An arginine on one helix of this DNA ligase from Eubacteriales lay where the two antibody chains met, touched by both VH and VL. Beside it, two tryptophans and a phenylalanine offered an aromatic surface.

Target sequence: MLKQPERESRNVNDFFYEMEGRQIQKMNKVLAGVELTKAEERTLMWLAGWEESTVDHLLSVIEKTARIRAEKKGGYAHK

Starting Fv: VH: QITLKESGPTLVKPTQTLTLTCTVSGFSLTHPEVHWIRQPPGKALEWLGVINPSGIADYNAAFMSRLTITKDNSKNQVVLTMNNMDPVDTATYYCARVGGPEGAFDYWGQGTLVTVSS VL: DIQMTQSPSSLSASVGDRVTITCKASQDIDKYLAWYQQKPGKAPKLLIYDASTRFTGVPDRFSGSGYGTDFTFTISSLQPEDIATYFCQQADSYPYTFGQGTKLEIK

Predicted complex (target, then binder):
């Protein structure tokens, strides 16, 4: 689970801190239950500084991929 | 071709405000981070701060009281403003980009020497 | 702030020699270390990132290794065009910090 760095240890404005927090929340929701490596966490934390539409589209692709994989795996189990 | 170029005054008097513009080409400011780094003559590089793709800056605490970094994506420009210049701030100022999470500066501007003197 | 201590501060070697430069971090920085070459009056050039990954277009004679606090940069066979100052940079946390440099000369 991604953890936002504490605001008091940083020299950022309120808008960025709130935006970064929203980005991290979106990522944690989509990636719930995923065990991340240190490198994966670092990459995702870096992406949290990107524009919200870019992160939204990336997370959308991840969700679509996960749904396709779940449908293939579970399509027999409850159809 | 990815390029960055610093422009602005080369001579500043003590107490004046320095404004430097980094003009970028070959990439969009909506993707990589742009950082400002300076090198005093004969000394190690000093990291000043960064502006991220969302347009938000983070600063080295040693400079944060006098430092502002902004950008205009449509003009491909990142602007450094540093208040209350002192002769110890004499240095070559660079803008450089970080294209990924590794935090390494893959492309640098040529640098501009700023001399702070009476 | 993370201090980066580099050794040696200067080095003189012959063409074809193996050159080794070390960089020590004041705290664990995982693999997040880069090496740069800087020639007089020029901007630095990235050679190595993530301790050991060569940047695009960098010759095979340049390599890096290390993890945690102790890092090594190697030129396997020194060439005349390698005369420069070399320095490390930690990329673990802000403020990013740099080694003071190793001035490399050809004797």
């Amino acid at each position: 689970m991604l953890k936002q760095p504490e605001r008091e240890s940083r020299n950022v404005n309120d808008f960025f801190y709130e935006m970064e927090g929203r980005q991290i929340q979106k990522m944690n929701k989509v990636l719930a239950g995923v065990e991340l490596t240190k490198a994966e966490e670092r990459t995702l934390m870096w992406l949290a500084g990107w524009e919200e539409s870019t992160v939204d589209h990336l997370l959308s692709v991840i969700e679509k991929t996960a749904r396709i994989r779940a449908e293939k795996k579970g399509g027999y189990a409850h159809k | 071709q990815i390029t960055l170029k610093e422009s602005g005054p080369t001579l500043v008097k003590p107490t004046q405000t320095l404004t430097l513009t980094c003009t970028v080409s070959g990439f969009s400011l909506t993707h990589p981070e742009v950082h400002w780094i300076r090198q005093p003559p004969g000394k190690a590089l000093e990291w000043l701060g960064v502006i991220n793709p969302s347009g938000i800056a983070d600063y080295n605490a040693a400079f944060m009281s006098r430092l502002t970094i902004t950008k205009d994506n449509s003009k491909n420009q990142v602007v450094l403003t540093m208040n209350n210049m002192d002769p110890v701030d004499t240095a070559t100022y660079y803008c450089a980009r970080v294209g990924g999470p590794e935090g390494a500066f893959d492309y640098w501007g040529q640098g501009t020497l700023v001399t702070v003197s009476s | 702030d993370i201090q980066m201590t580099q050794s040696p501060s200067s080095l003189s070697a012959s063409v074809g020699d193996r050159v080794t430069i070390t960089c020590k971090a004041s705290q664990d920085i995982d693999k997040y270390l880069a090496w740069y070459q800087q020639k007089p009056g020029k901007a630095p050039k990235l050679l190595i990132y993530d301790a050991s990954t060569r940047f695009t277009g960098v010759p095979d004679r340049f390599s890096g290794s290390g993890y945690g606090t102790d890092f090594t940069f190697t030129i396997s066979s020194l060439q005349p065009e390698d005369i420069a100052t070399y320095f490390c940079q930690q990329a673990d946390s802000y403020p990013y910090t740099f080694g003071q440099g190793t001035k490399l000369e050809i004797k």

All structures and binding changes here came from computation, with nothing measured. Numbering is sequential along each chain. Antibody residues are tagged VH or VL, and untagged residues belong to the target. Each mutant was compared with the reference, the best design up to that point.

## Mutant 1

VH P32A/I56L was predicted to boost binding greatly. In CDR-H2, VH Ile56 had touched only Phe16, whereas VH Leu56 also reached Arg7, Tyr17 and Glu20, perhaps because leucine branches farther from the backbone. VH position 32 made no steady contact either way. VH Asp58 gained a salt bridge to Arg7, while hydrogen bonds from VH Asn52 to Gly49 and VH Ser54 to Trp50 disappeared. The mutations shared the credit, and both entered the reference.

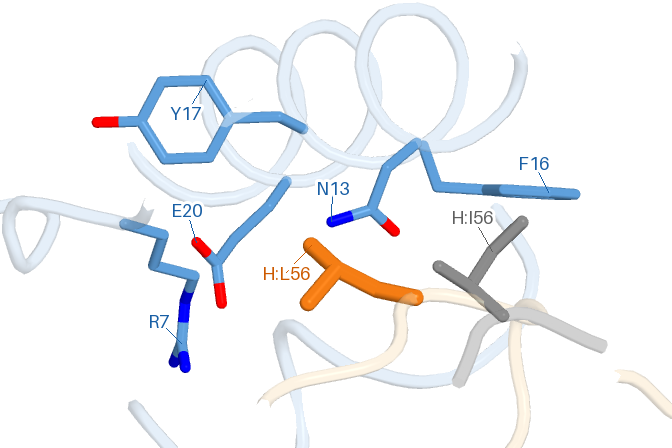
VH I56L with the old side chain gray, the new one orange, and target Arg7, Asn13, Phe16, Tyr17 and Glu20 blue. Only one of the repeated predictions is pictured each time, with dashes for its possible hydrogen bonds; the discussion ignores those that don't recur across predictions.

## Mutant 2

With VH H31V/P101H, the modelled interaction got much weaker. VH Pro101 in CDR-H3 had nestled against Arg42, Thr43 and Trp46. Histidine kept the backbone hydrogen bond to Arg42 but rested only on Trp46, suggesting that proline's compact ring fitted this helix better. VH Val31 still touched Trp50, though it may have contributed too.

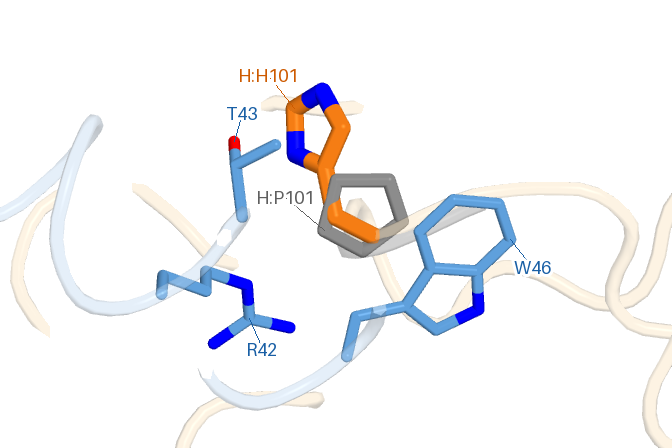
VH P101H beside target Arg42, Thr43 and Trp46.

## Mutant 3

VH G103A/VL D92T was predicted to be tolerated, without benefit, so the reference stayed. Both CDR3 positions merely grazed Arg42 before and after. VH Tyr59 and VH Leu67 lost their contacts with Arg10 at no apparent net cost.

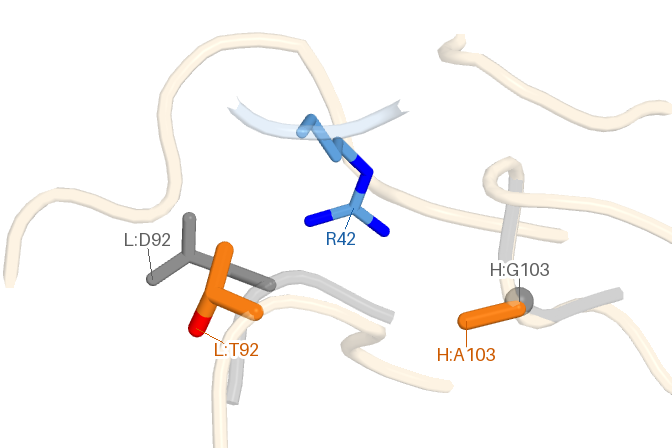
VH G103A and VL D92T near target Arg42.

## Mutant 4

VH S54A/VL A91E was expected to be a stronger binder and became the reference. VH Ala54 preserved the backbone hydrogen bond to Gly49, and VL Glu91 the one to Arg42, while the same two Arg10 contacts dropped away. An acid near Arg42 could be electrostatically helpful, but the contacts did not explain the gain.

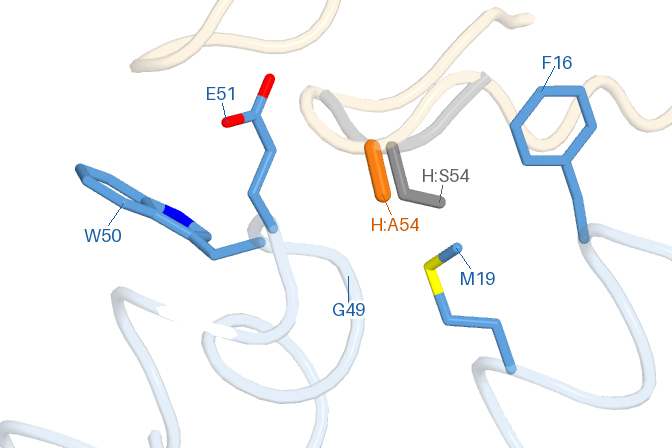
VH S54A among target Phe16, Met19, Gly49, Trp50 and Glu51.

## Mutant 5

VH L56K/VL Y32F was predicted to be severely damaging. The antibody could not be placed reliably, leaving no new contacts to interpret. Lysine plausibly put an unwelcome charge where VH Leu56 had covered Phe16 and Tyr17, although VL Tyr32, which had leaned on Arg42, also lost its hydroxyl.

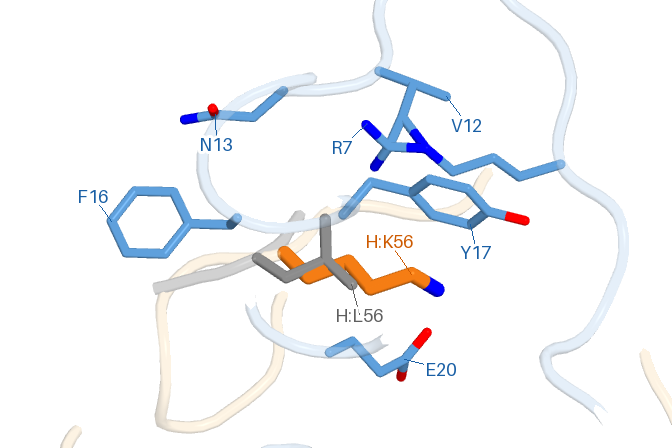
VH L56K with target Arg7, Val12, Asn13, Phe16, Tyr17 and Glu20.

## Mutant 6

The modelled interaction got stronger with VH D58L/VL Y94F, and both were carried forward. VH Asp58 had formed salt bridges with Arg7 and Arg10 and touched Val12. Leucine instead lay against Asn13, Phe16 and Tyr17. VL Phe94 brushed Phe16, where the tyrosine had made no steady contact.

The surroundings rearranged as well: the VH Tyr59 backbone bonded to Asn13, VH Met64 met Val12, and VH Leu56 now sat on Phe15, Phe16 and Met19. Covering this nonpolar patch may have been worth more than the salt bridges.

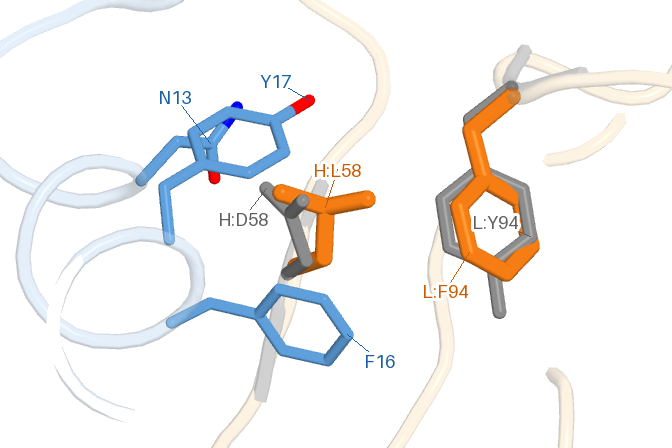
VH D58L and VL Y94F by target Asn13, Phe16 and Tyr17, with the old binder superimposed on the new pose.

## Mutant 7

VH L56H/VL Y32L left predicted binding about level and was not adopted. VH His56 held Phe15 and Met19 but released Phe16. VL Leu32 only skimmed Arg42, and VL Asp30 lost its salt bridge to Lys38. New contacts from VH Glu33 and VH Val98 to Trp46 may have compensated.

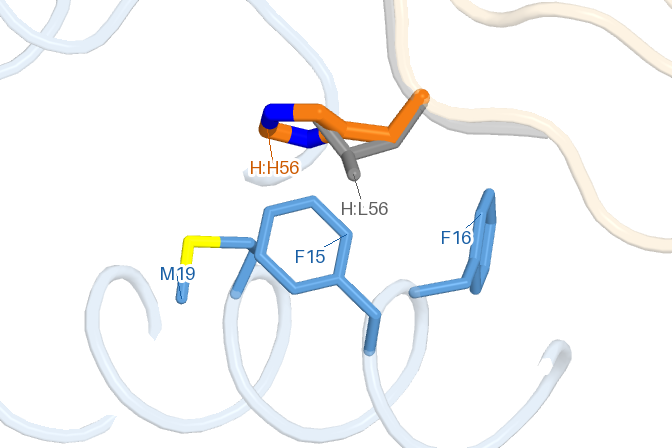
VH L56H facing target Phe15, Phe16 and Met19.

## Mutant 8

VH H31F/G99R was predicted to diminish binding. VH Phe31 rested on Trp50 as histidine had, and VH Arg99, like glycine, hardly reached Trp46. VL Glu91 even gained a salt bridge to Arg42, so the contacts offered no clear cause. Replacing a flexible glycine might have strained CDR-H3.

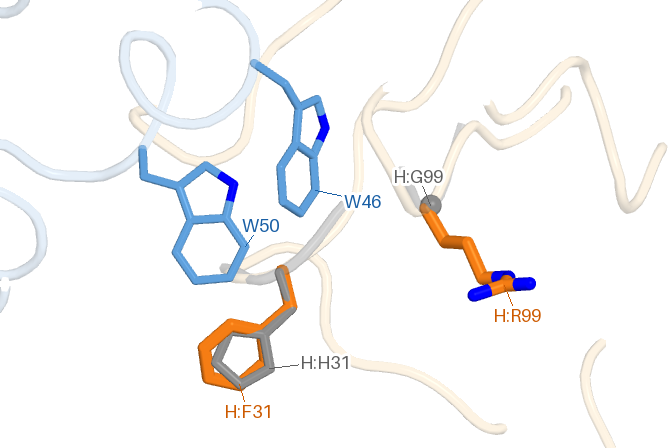
VH H31F and VH G99R alongside target Trp46 and Trp50.

## Mutant 9

VH P53G/Y59H was expected to be a weaker binder. VH Pro53 had pressed against Gly49 and Trp50, whereas glycine offered just a backbone hydrogen bond to Gly49. VH His59 added a hydrogen bond to Asn13 but gave up tyrosine's contact with Val12. Both traded nonpolar contact for polar bonding, apparently a poor exchange here.

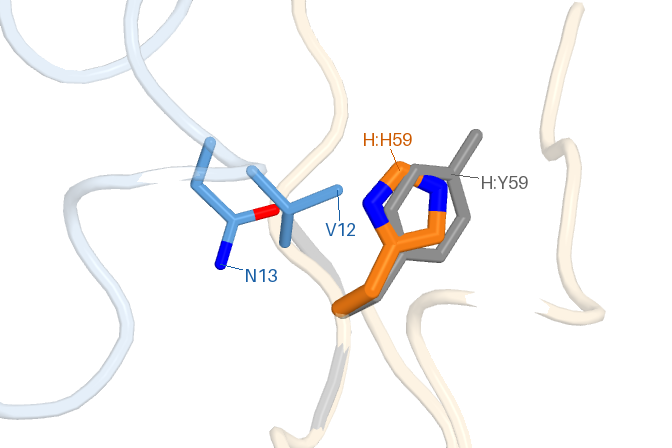
VH Y59H next to target Val12 and Asn13.

## Mutant 10

For VH L56D/E102L, the modelled interaction became far weaker, and no trustworthy binding geometry emerged. Aspartate would be costly to bury against Phe15, Phe16 and Met19, where leucine had been. VH Glu102 had bonded to Arg42 through its backbone, and removing its charge may also have mattered.

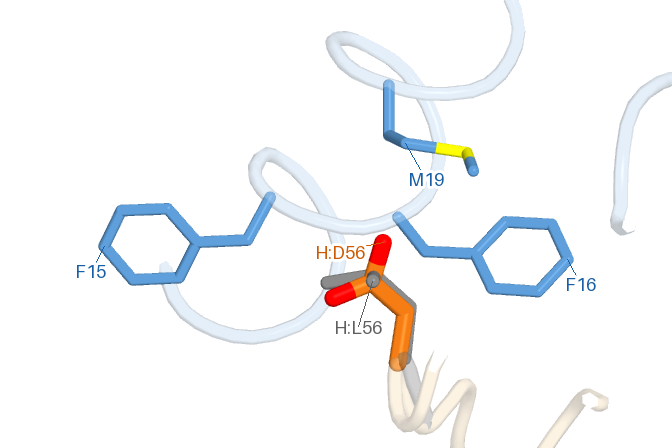
VH L56D overlaid on the reference pose, with target Phe15, Phe16 and Met19.

## Mutant 11

VH N52L/VL Y32G was predicted to diminish binding sharply, and its pose was too uncertain to read. In the reference, VH Asn52 touched Phe16 and hydrogen bonded to the Gly49 backbone, a bond that leucine's side chain cannot make. Glycine removed the VL ring that had rested on Arg42. Either loss could have been responsible.

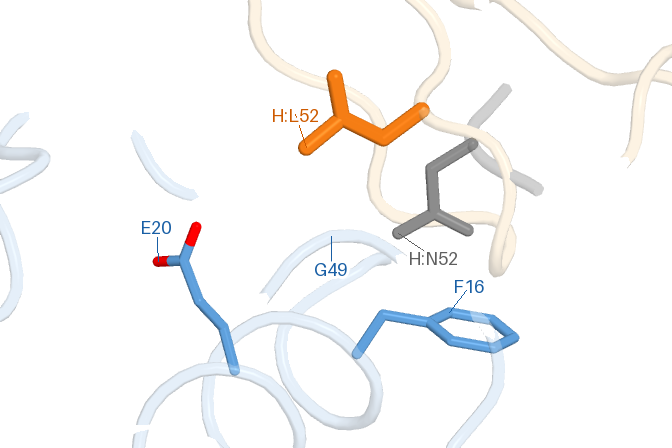
VH N52L with target Phe16, Glu20 and Gly49.

## Mutant 12

VH A54R/VL Y32E was expected to be a much weaker binder. That was despite new salt bridges from VH Arg54 to Glu52 and from VL Glu32 to Arg42. Meanwhile, VH Leu56 left Phe15, and backbone hydrogen bonds from VH Gly100 to Trp46 and VL Glu91 to Arg42 vanished. The new charge pairs seemingly could not repay the disturbed fit.

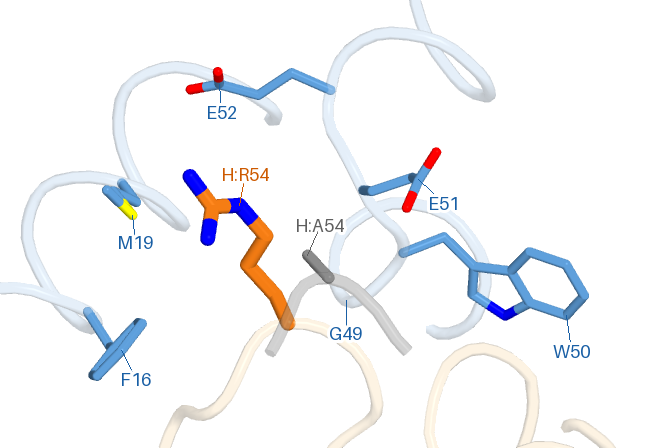
VH A54R amid target Phe16, Met19, Gly49, Trp50, Glu51 and Glu52.

## Mutant 13

VH L58D/VL Y32V was predicted to be damaging. Restoring VH Asp58 recovered the Arg10 salt bridge and added a hydrogen bond to Asn13, but sacrificed contact with Tyr17. VL Val32 lacked tyrosine's steady hold on Arg42. This was consistent with a preference for leucine at VH position 58, though neither mutation was isolated.

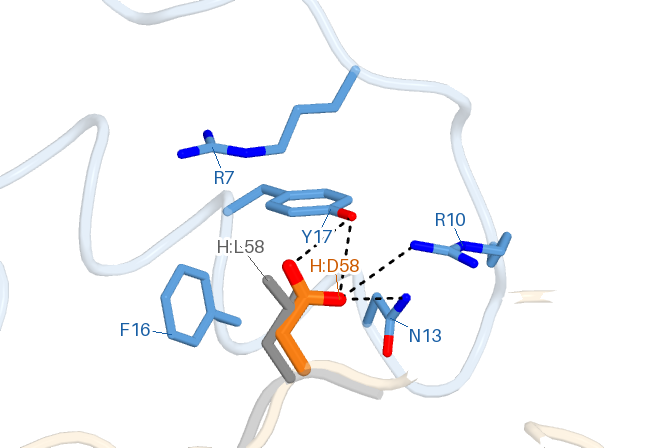
VH L58D near target Arg7, Arg10, Asn13, Phe16 and Tyr17.

## Mutant 14

VH A57L/VL Y32E made the modelled interaction far weaker. VH Ala57 had only brushed Asn13 and Phe16. Leucine engaged Asn13 more closely, but neighbouring VH Leu58 moved off Asn13, Phe16 and Tyr17 onto Asn11 and Val12, probably an expensive shift. VL Glu32 again paired with Arg42, this time without tyrosine's snug contact.

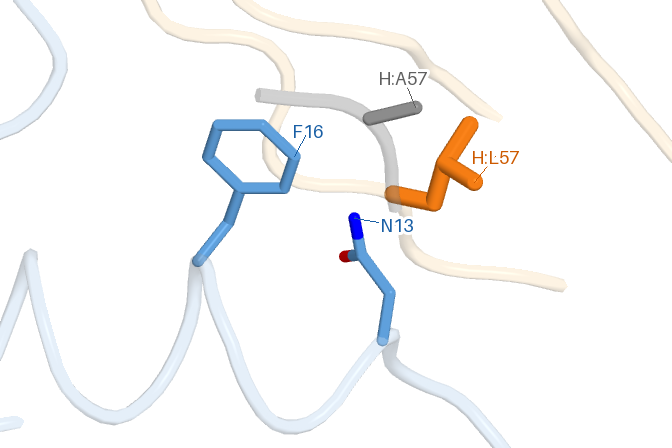
VH A57L beside target Asn13 and Phe16.

## Mutant 15

VH N52S/P53N was predicted to be highly damaging. VH Ser52 still touched Phe16 and VH Asn53 still touched Trp50, but both lost hold of Gly49, including the hydrogen bond from VH Asn52. VH Leu56 also slipped off Phe15, suggesting that the original pair helped seat the rest of CDR-H2.

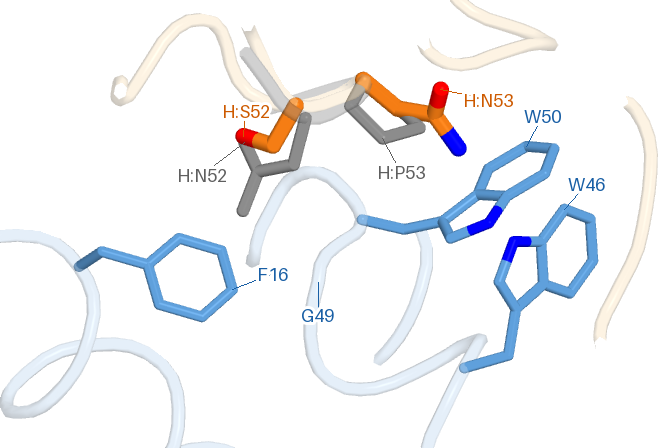
VH N52S and VH P53N with target Phe16, Trp46, Gly49 and Trp50.

## The resulting design

Mutant 6 was the best overall and was predicted to bind far more strongly than the starting Fv. It carried VH P32A/S54A/I56L/D58L and VL A91E/Y94F.

Final Fv: VH: QITLKESGPTLVKPTQTLTLTCTVSGFSLTHAEVHWIRQPPGKALEWLGVINPAGLALYNAAFMSRLTITKDNSKNQVVLTMNNMDPVDTATYYCARVGGPEGAFDYWGQGTLVTVSS VL: DIQMTQSPSSLSASVGDRVTITCKASQDIDKYLAWYQQKPGKAPKLLIYDASTRFTGVPDRFSGSGYGTDFTFTISSLQPEDIATYFCQQEDSFPYTFGQGTKLEIK

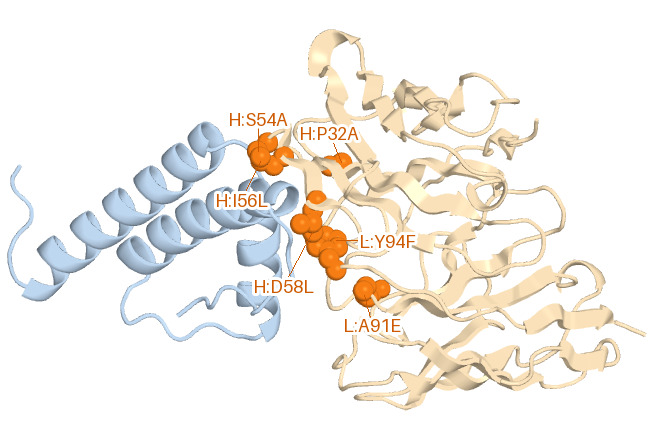
The final complex, with the target pale blue, the binder pale orange and side chains differing from the start as orange spheres.

Because mutations came in pairs, preferences at single positions remained inferences. The predictions favored leucines at VH positions 56 and 58, covering Phe15, Phe16, Tyr17 and Met19, with a small alanine between them. At the Gly49 to Glu51 loop, they favored VH Asn52 for its hydrogen bond, VH Pro53 for its ring and a small residue at VH position 54. Along the Arg42 helix, they favored compact VH Pro101, supported by backbone hydrogen bonds from its neighbours and VL Glu91. VL Tyr32 suited Arg42, although leucine was tolerated there alongside VH His56.

The predictions disfavored mutants that put charge at VH position 56, added bulk at VH positions 54 or 57, replaced either interface proline, or placed glutamate at VL position 32. Extra salt bridges were no substitute for close nonpolar contact and the existing backbone hydrogen bonds.